The target is a Rieske domain-containing protein from Trichoplax.

Target sequence: MAEQLNDEYVSVGSLDLIRGRRAIKVTVNNRNLAIFNCRGILYAMDQQCYHTGGPLDMGDIEEIGGRVCIRCPWHRYVVALDNGEGLFVNEGKIKSKGLKQRVHAVKVEENSIWVKLSQFPEEVPSDYYQSEKYRAIMASAGVSIQVPTLKKN

Starting binder sequence: QSVTVRNKAGKPKMEFKNVDSMAALAIPNIARMVRELGMPDDARELARRFGITDEQFEQIVRIARQ

The two are predicted to dock like this:
Amino acid sequence: MAEQLNDEYVSVGSLDLIRGRRAIKVTVNNRNLAIFNCRGILYAMDQQCYHTGGPLDMGDIEEIGGRVCIRCPWHRYVVALDNGEGLFVNEGKIKSKGLKQRVHAVKVEENSIWVKLSQFPEEVPSDYYQSEKYRAIMASAGVSIQVPTLKKN
Amino acid sequence: QSVTVRNKAGKPKMEFKNVDSMAALAIPNIARMVRELGMPDDARELARRFGITDEQFEQIVRIARQ
Repeated sequence: MAEQLNDEYVSVGSLDLIRGRRAIKVTVNNRNLAIFNCRGILYAMDQQCYHTGGPLDMGDIEEIGGRVCIRCPWHRYVVALDNGEGLFVNEGKIKSKGLKQRVHAVKVEENSIWVKLSQFPEEVPSDYYQSEKYRAIMASAGVSIQVPTLKKN
Repeated sequence: QSVTVRNKAGKPKMEFKNVDSMAALAIPNIARMVRELGMPDDARELARRFGITDEQFEQIVRIARQ
């Protein structure tokens, strides 16, 4: 019997979802991810930046020192797409803060995008923004969405 | 979109109206950066990037510390 854990590839939908786009946001087994398309190569990582939770899917894909990276739109922090390293420039040199963003396996098979969540056993800083604690904080933060049938008091 | 800033008890203390989607996402995170992460400088930078005035930022910080 197949075990129902995070150790299997799951379909997130047709490749059409990302056609003509640099990034999409998806949810896999209650984890929020960004999938990036850089010249036909797909990369998957946690959607919220390790720094302060900024939306990486809304950032800019850049090549920095031969590395394909995503730059967060909030504080402009840089994450390498292939392994989740936090990168920065110090005195003209590209340096690493080490592993900051959890990356996930992604493949295209039969015109569909498949994702397997990381099984790496150590904590990664981006994990915080997937946690029950973070979700509870954000639920209590009181973001109000204006809808046509609701009225303000 | 509108966004309500609440104190630690969840009481609404401030409202932003007619903000775009990025500002709407940023505003509740400003309070969180100050209150939960202890990152007031990062919170101020985010505020300035998305059009929140320094006066509004100081008000958000005051609410976050209640």

Every structure and binding outcome here is a computed prediction, with no affinity measurement behind it.

## Candidate 1: R32L

Q: What does R32L, in the binder's first helix, do to predicted binding?

A: It improves it. R32 hydrogen-bonds to the backbone of target T52 and lies against target Y134 and I137, while leucine keeps only the Y134 contact. A compact hydrophobic side chain may suit this greasy patch better than a charge that must shed water to fit. R32L becomes part of the running best.

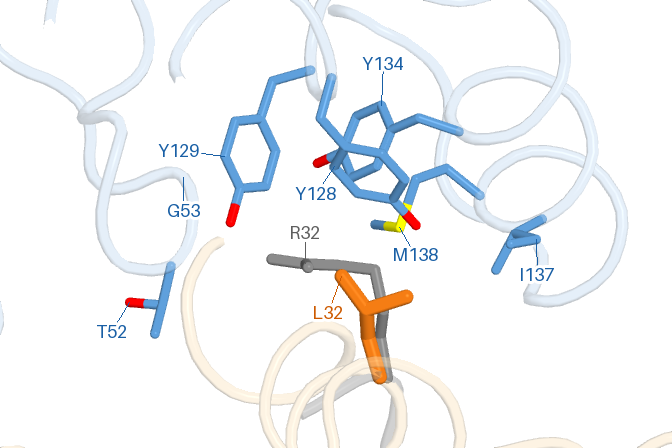
R32L, with the old side chain in gray, the new one in orange and target residues, including T52, Y134 and I137, in blue. Each close-up shows one of several predicted models, with close polar atoms joined by dashes; the text goes by what most predictions agree on, which may be fewer bonds.

## Candidate 2: L32K

Q: How does the binder fare with L32K at the same position?

A: It scores below the running best. Lysine touches target M138 instead of Y134, and binder L46 loses contact with target H75. Both positively charged residues now trail leucine here, which suggests that this surface prefers a nonpolar partner. L32 stays.

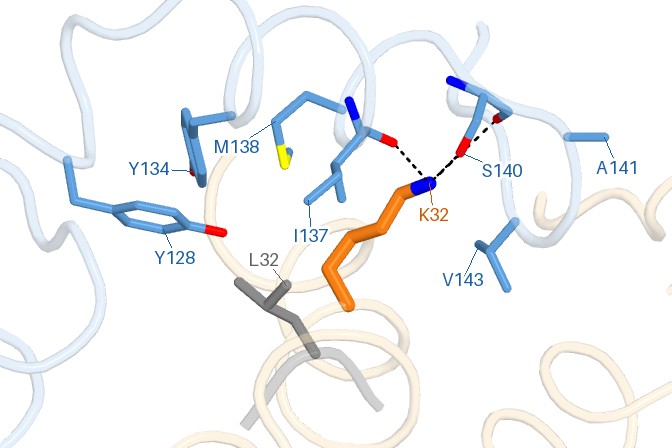
L32K near target Y134, I137 and M138.

## Candidate 3: L46Y

Q: What happens with L46Y, in the binder's second helix?

A: Predicted binding is sharply reduced. L46 nestles against target W74 and H75, but with tyrosine the complex cannot be modelled with confidence, so there are no new contacts to read. The larger, rigid ring may not fit the space that leucine fills. The mutation is dropped.

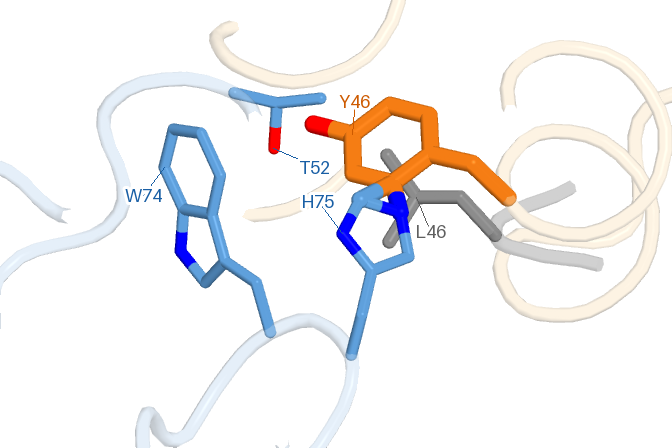
L46Y beside target T52, W74 and H75.

## Candidate 4: D42E

Q: Does lengthening an acidic side chain in the second helix, with D42E, make a difference?

A: Predicted binding is essentially unchanged. D42 touches target H51 and H75, hydrogen-bonding to H51 and, through its backbone, to H75. Glutamate keeps the H75 interactions but lets go of H51. Elsewhere, binder N29 gains a hydrogen bond to target Y134, while binder R49 stops resting against target W74 and R76. These shifts may roughly cancel, and the running best keeps D42.

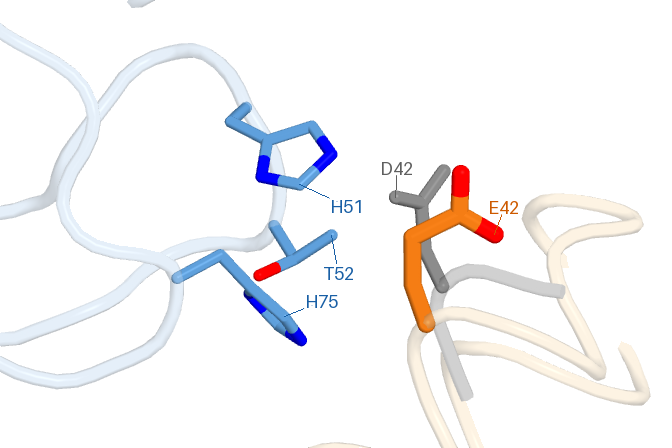
D42E with target H51, T52 and H75.

## Candidate 5: M22Q

Q: What comes of M22Q, a polar substitution in the first helix?

A: This candidate scores above the running best. M22 touches target M58 and P73, whereas glutamine touches only M58, and the binder shifts its pose.

The binder's first strand makes new contacts: V3 meets target V143, T4 forms a backbone-to-backbone hydrogen bond with target A141, and R6 bonds to the backbone of target S140. In exchange, binder P28, E36 and L37 part from target V143, I137 and Y128, respectively. The benefit plausibly comes from the newly seated strand more than from glutamine's own contact. M22Q is carried forward.

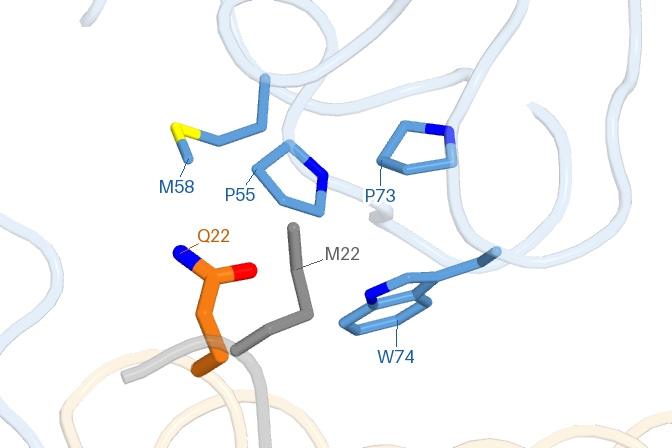
M22Q near target P55, M58, P73 and W74.

## Candidate 6: A23L

Q: What about A23L, one residue along the same helix?

A: Predicted binding is improved. Neither alanine nor leucine makes a lasting contact with the target here. Farther away, binder Q1 gains a hydrogen bond to the backbone of target G142, and binder R49 loses one to the backbone of target W74. The contacts offer no clear explanation, though leucine might act through the binder's own fold. The running best now carries R32L/M22Q/A23L.

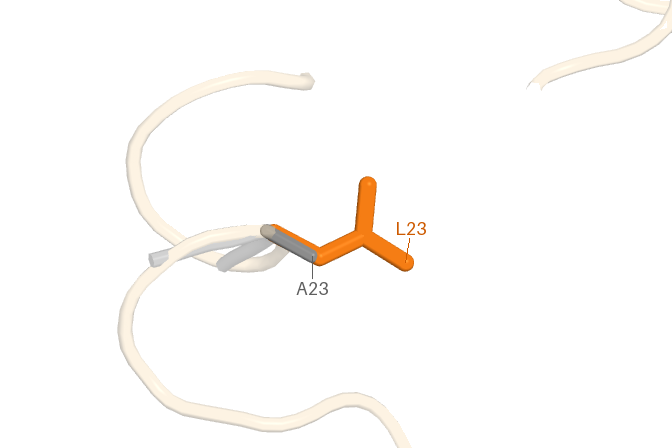
A23L, with no target residue close enough to be drawn.

## Candidate 7: E45R

Q: How does a charge reversal in the second helix, E45R, play out?

A: It reduces predicted binding. Glutamate and arginine both lie against target H75, so the contacts alone don't account for the decline. An acid may simply be a better neighbor for histidine, which can donate hydrogen bonds and sometimes carries a positive charge. E45 is retained.

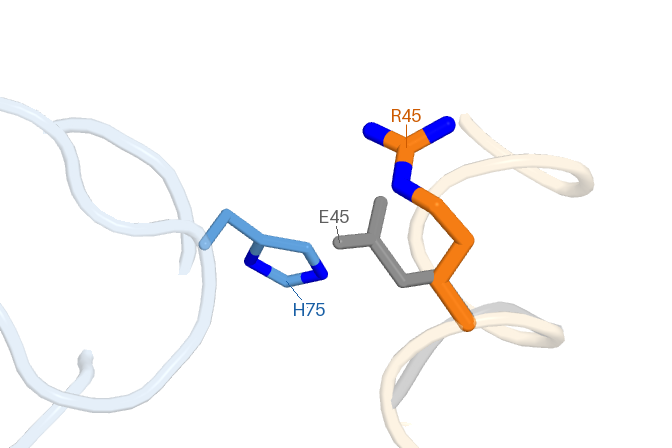
E45R next to target H75.

## Candidate 8: E36M

Q: What is the effect of E36M, which removes a charge from the first helix?

A: The candidate scores far below the running best. E36 forms a salt bridge with target K133. Methionine cannot make that bridge and settles against target I137 instead. The new hydrophobic contact appears to be a poor substitute for the charge pair, so E36 stays.

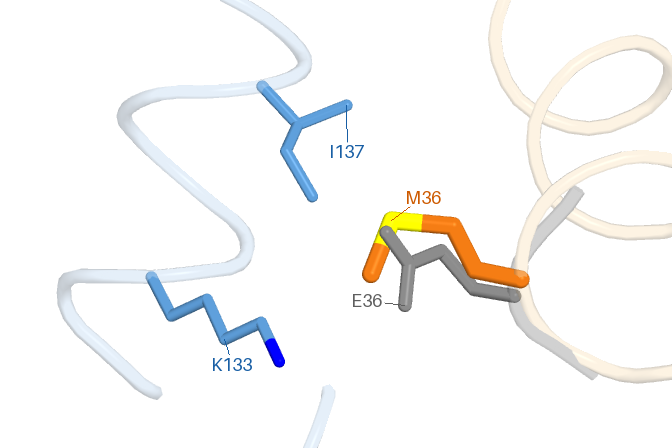
E36M with target K133 and I137.

## Candidate 9: V3I

Q: Where does V3I, in the binder's first strand, leave predicted binding?

A: Reduced. V3 rests on target V143, and isoleucine spreads across target A141, G142 and V143. Binder R49 also recovers its hydrogen bond to the backbone of target W74. The added contacts don't explain the lower score, although the extra carbon could sit awkwardly between the strand and the target's loop. V3 remains.

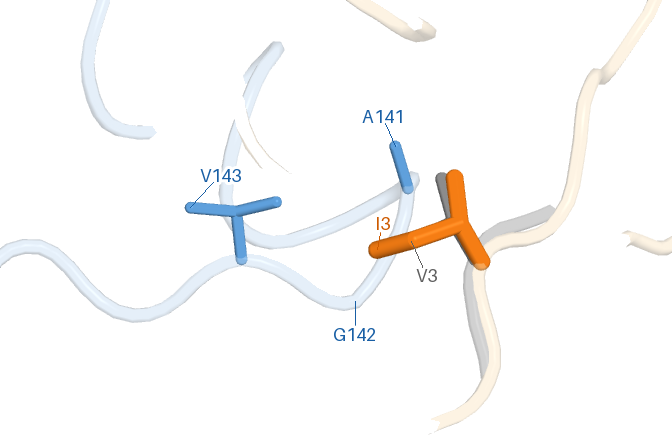
V3I against target A141, G142 and V143.

## Candidate 10: D42E

Q: How does D42E fare now that the binder also carries M22Q/A23L?

A: This time it scores below the running best. As before, glutamate keeps the interactions with target H75 and gives up those with target H51. Now binder L46 also loses contact with H75, and no new contact offsets the losses. A mutation's effect can evidently depend on the rest of the design. D42 is kept.

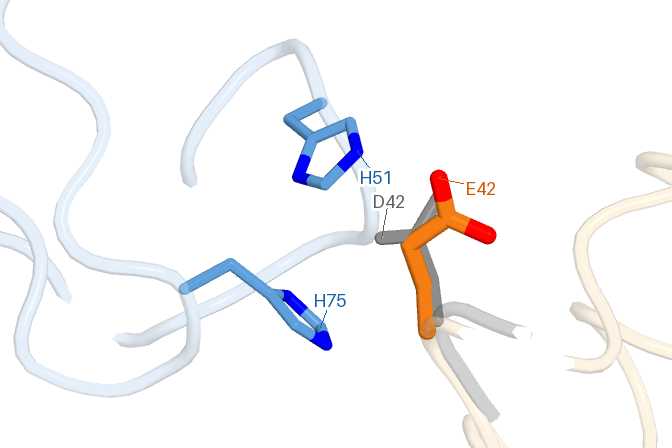
D42E beside target H51 and H75.

## Candidate 11: N29P

Q: What follows from N29P, within the first helix?

A: Predicted binding is greatly reduced. N29 touches target W74, Y134 and M138 and hydrogen-bonds to Y134. Proline keeps W74 and M138 but loses Y134, and the pose moves. Binder Q1, T4 and R6 all lose their hydrogen bonds to the target's backbone, despite gains at binder L32, E36 and R49.

Proline cannot donate a hydrogen bond and often distorts helices, and either property could contribute. The mutation is discarded.

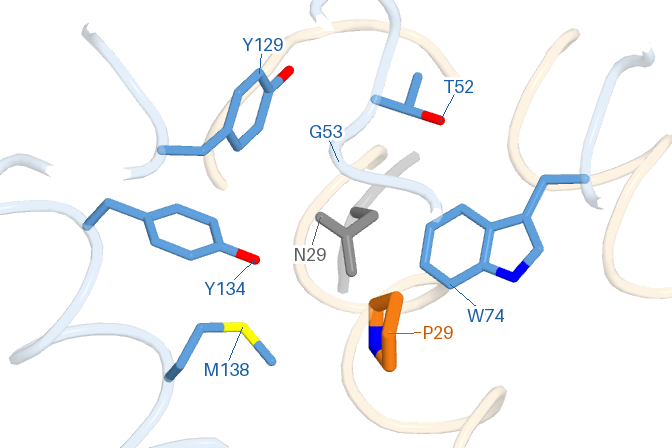
N29P among target residues including W74, Y134 and M138.

## Candidate 12: V3M

Q: How does the first strand respond to V3M?

A: The design falls far below the running best. Where valine sits against target V143, methionine only grazes V143 and S144. The pose shifts, and the hydrogen bonds from binder Q1, T4 and R6 again disappear, although binder Q22, L32 and E36 pick up contacts. With both larger replacements scoring below valine, a small side chain seems to seat this strand best. V3 stays.

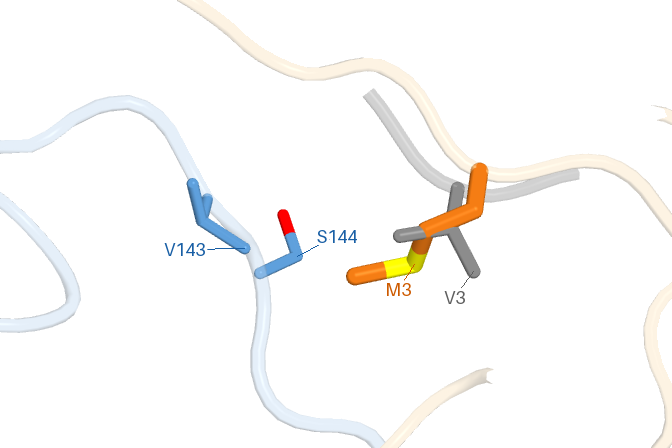
V3M near target V143 and S144, with the old binder laid onto the new pose.

## Candidate 13: D42W

Q: What does a large aromatic side chain do in the second helix, with D42W?

A: It reduces predicted binding by a wide margin. Tryptophan preserves aspartate's contacts and hydrogen bonds with target H51 and H75, and also reaches target Y77. Binder Q22 gains a contact with target M58, but binder M39 comes away from H51, L46 from H75, and Q1 loses its bond to target G142. The bulky ring may make its own contacts at its neighbors' expense, and it also removes a negative charge. It is not kept.

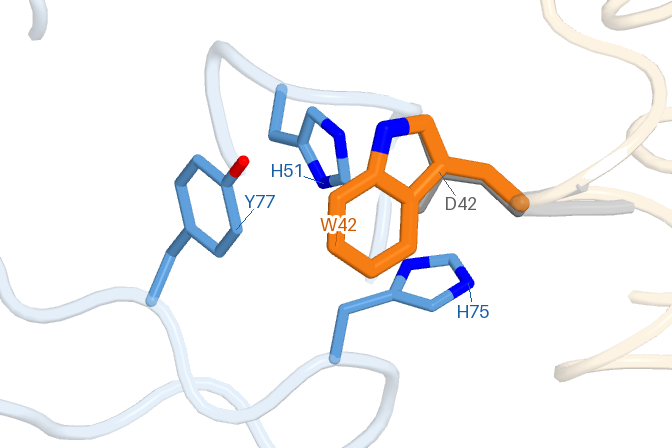
D42W with target H51, H75 and Y77.

## Candidate 14: L46E

Q: And what if the second helix takes L46E?

A: The score lands well below that of the running best, by a large margin. Leucine lies against target W74 and H75, while the glutamate version yields no reliable model of the complex. Placing a charge against those rings is probably costly. Together with L46Y, this points to a need for a medium-sized nonpolar side chain, and L46 is retained.

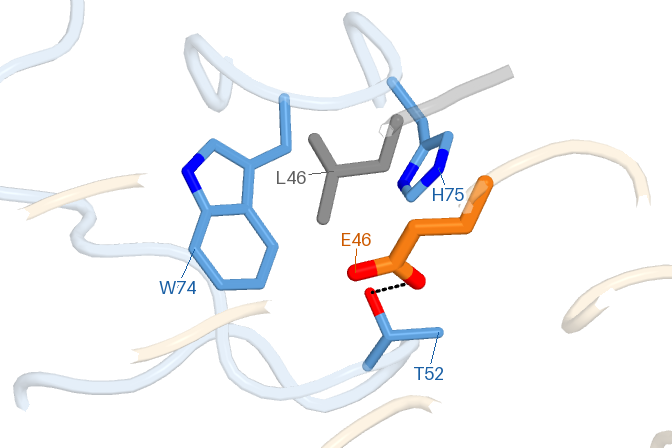
L46E near target T52, W74 and H75.

## Candidate 15: D42R

Q: What is the result of reversing the charge with D42R?

A: Predicted binding is heavily reduced. Arginine still touches target H51 and H75 and keeps the backbone bond to H75, but it trades the H51 hydrogen bond for one to target Y77. Binder Q22 gains contacts with target P55, M58 and W74, while binder Q1 loses its bond to target G142.

Tryptophan keeps the H51 bond and also fares badly, so that bond cannot be the whole story. A side chain that is both short and acidic seems the best match, and D42 stays.

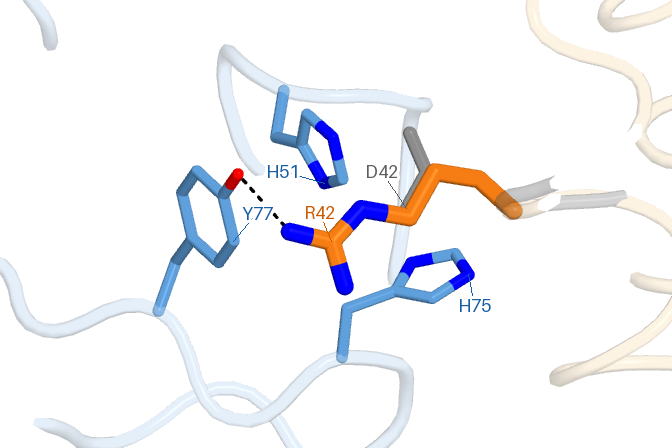
D42R alongside target H51, H75 and Y77.

## Candidate 16: L37N

Q: How does L37N, in the first helix, compare with the running best?

A: It scores below it. L37 only brushes target Y129, and asparagine makes no consistent target contact. Binder M33 loses target W74 and binder M39 loses target H51, while binder Q22 and A26 gain contacts around W74. Leucine may matter mainly by holding nearby binder residues in position, so the effect could be indirect. L37 remains.

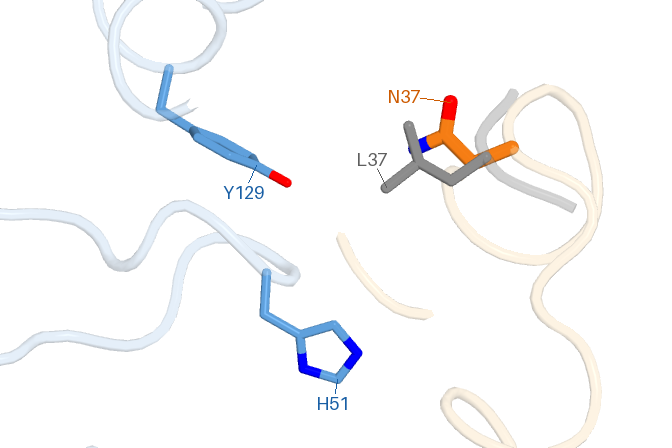
L37N near target H51 and Y129.

## Candidate 17: R49M

Q: Does R49M, in the second helix, alter predicted binding?

A: It leaves it about the same. R49 hydrogen-bonds to the backbone of target P73, whereas methionine leans on target W74, and binder L46 loses contact with target H75. The position appears to accept either a polar bond or a hydrophobic contact. With no clear gain, the running best keeps R49.

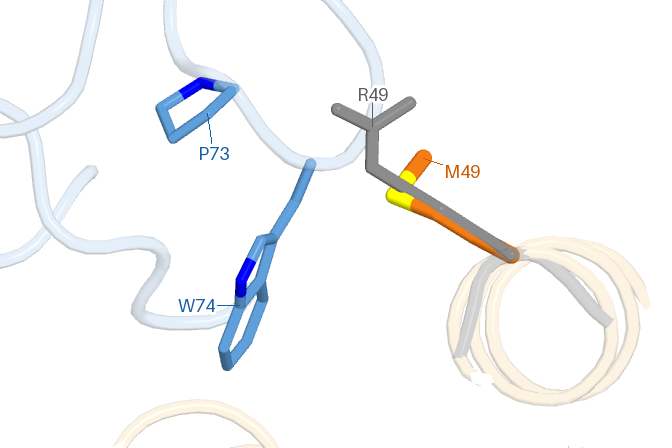
R49M beside target P73 and W74.

## Candidate 18: L32S

Q: What happens when L32S puts a small polar residue in the first helix?

A: Predicted binding is reduced. In the running best, L32 now touches target Y128, Y134 and I137, but serine only just reaches Y128. Binder E36 gains a contact with I137, and binder L46 loses target H75. Serine is probably too small and polar to cover the patch, which fits leucine's lead over arginine and lysine. L32 is kept.

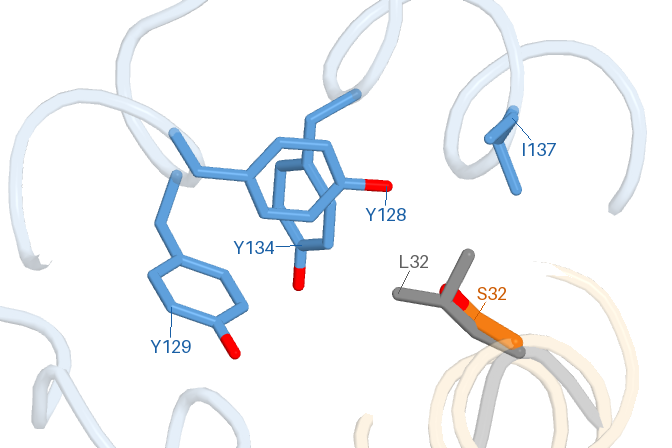
L32S with target Y128, Y129, Y134 and I137.

## Candidate 19: N29L

Q: How does N29L, swapping an amide for a hydrophobic group of similar size, turn out?

A: It scores far below the running best. N29 fits against target W74, Y134 and M138 and hydrogen-bonds to Y134. With leucine, no trustworthy bound arrangement emerges. Leucine suits helices, so the backbone strain possible with proline is an unlikely cause here. Both replacements lack asparagine's amide, which suggests that this polar group matters. N29 stays.

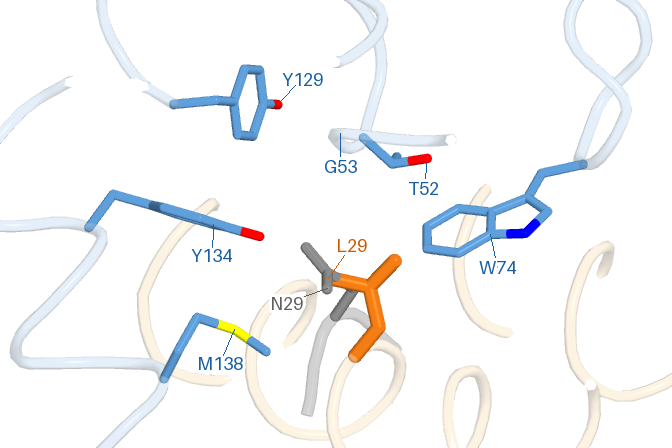
N29L among target residues including W74, Y134 and M138.

## The final design

The overall best is candidate 6, carrying R32L/M22Q/A23L. It scores far above the starting binder, and its interface is predicted with confidence.

Final binder sequence: QSVTVRNKAGKPKMEFKNVDSQLALAIPNIALMVRELGMPDDARELARRFGITDEQFEQIVRIARQ

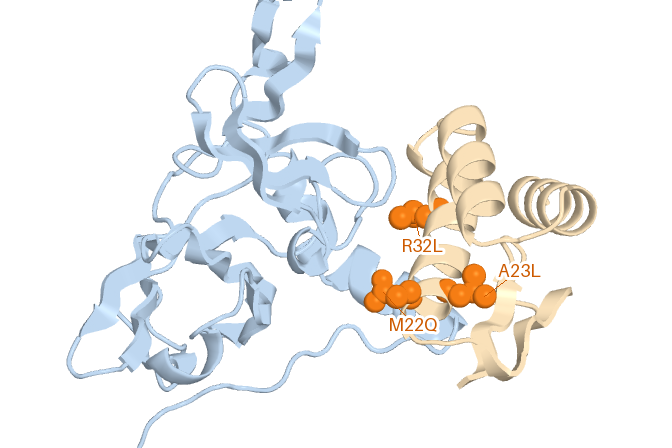
The whole final complex, with the target in pale blue, the binder in pale orange and the side chains that differ from the start as orange spheres.

## What this target wants from a binder

The predictions favor hydrophobic cover for the target's aromatic residues. Binder L25, M33, L46 and F50 gather around target W74, and leucine is preferred to tyrosine or glutamate at position 46. Binder position 32 also does best with leucine, facing target Y128, Y134 and I137.

They also favor particular polar side chains on the binder: asparagine at 29 to bond with target Y134, glutamate at 36 to pair with target K133, a short aspartate at 42 between target H51 and H75, and glutamate over arginine at 45.

The binder's first strand does best with valine at 3 against target V143, while Q1, T4 and R6 bond to the target's backbone from S140 to G142. Binder Q22, L23 and L37 are favored despite little direct contact, and position 49 accepts arginine or methionine.

The modelled outcomes argue against enlarging binder positions 3 and 42, putting proline or leucine at 29, removing the charge at 36, or placing a positive charge at 32, 42 or 45. Extra contacts alone are a poor guide, since several side chains that touch more of the target are predicted to bind less well.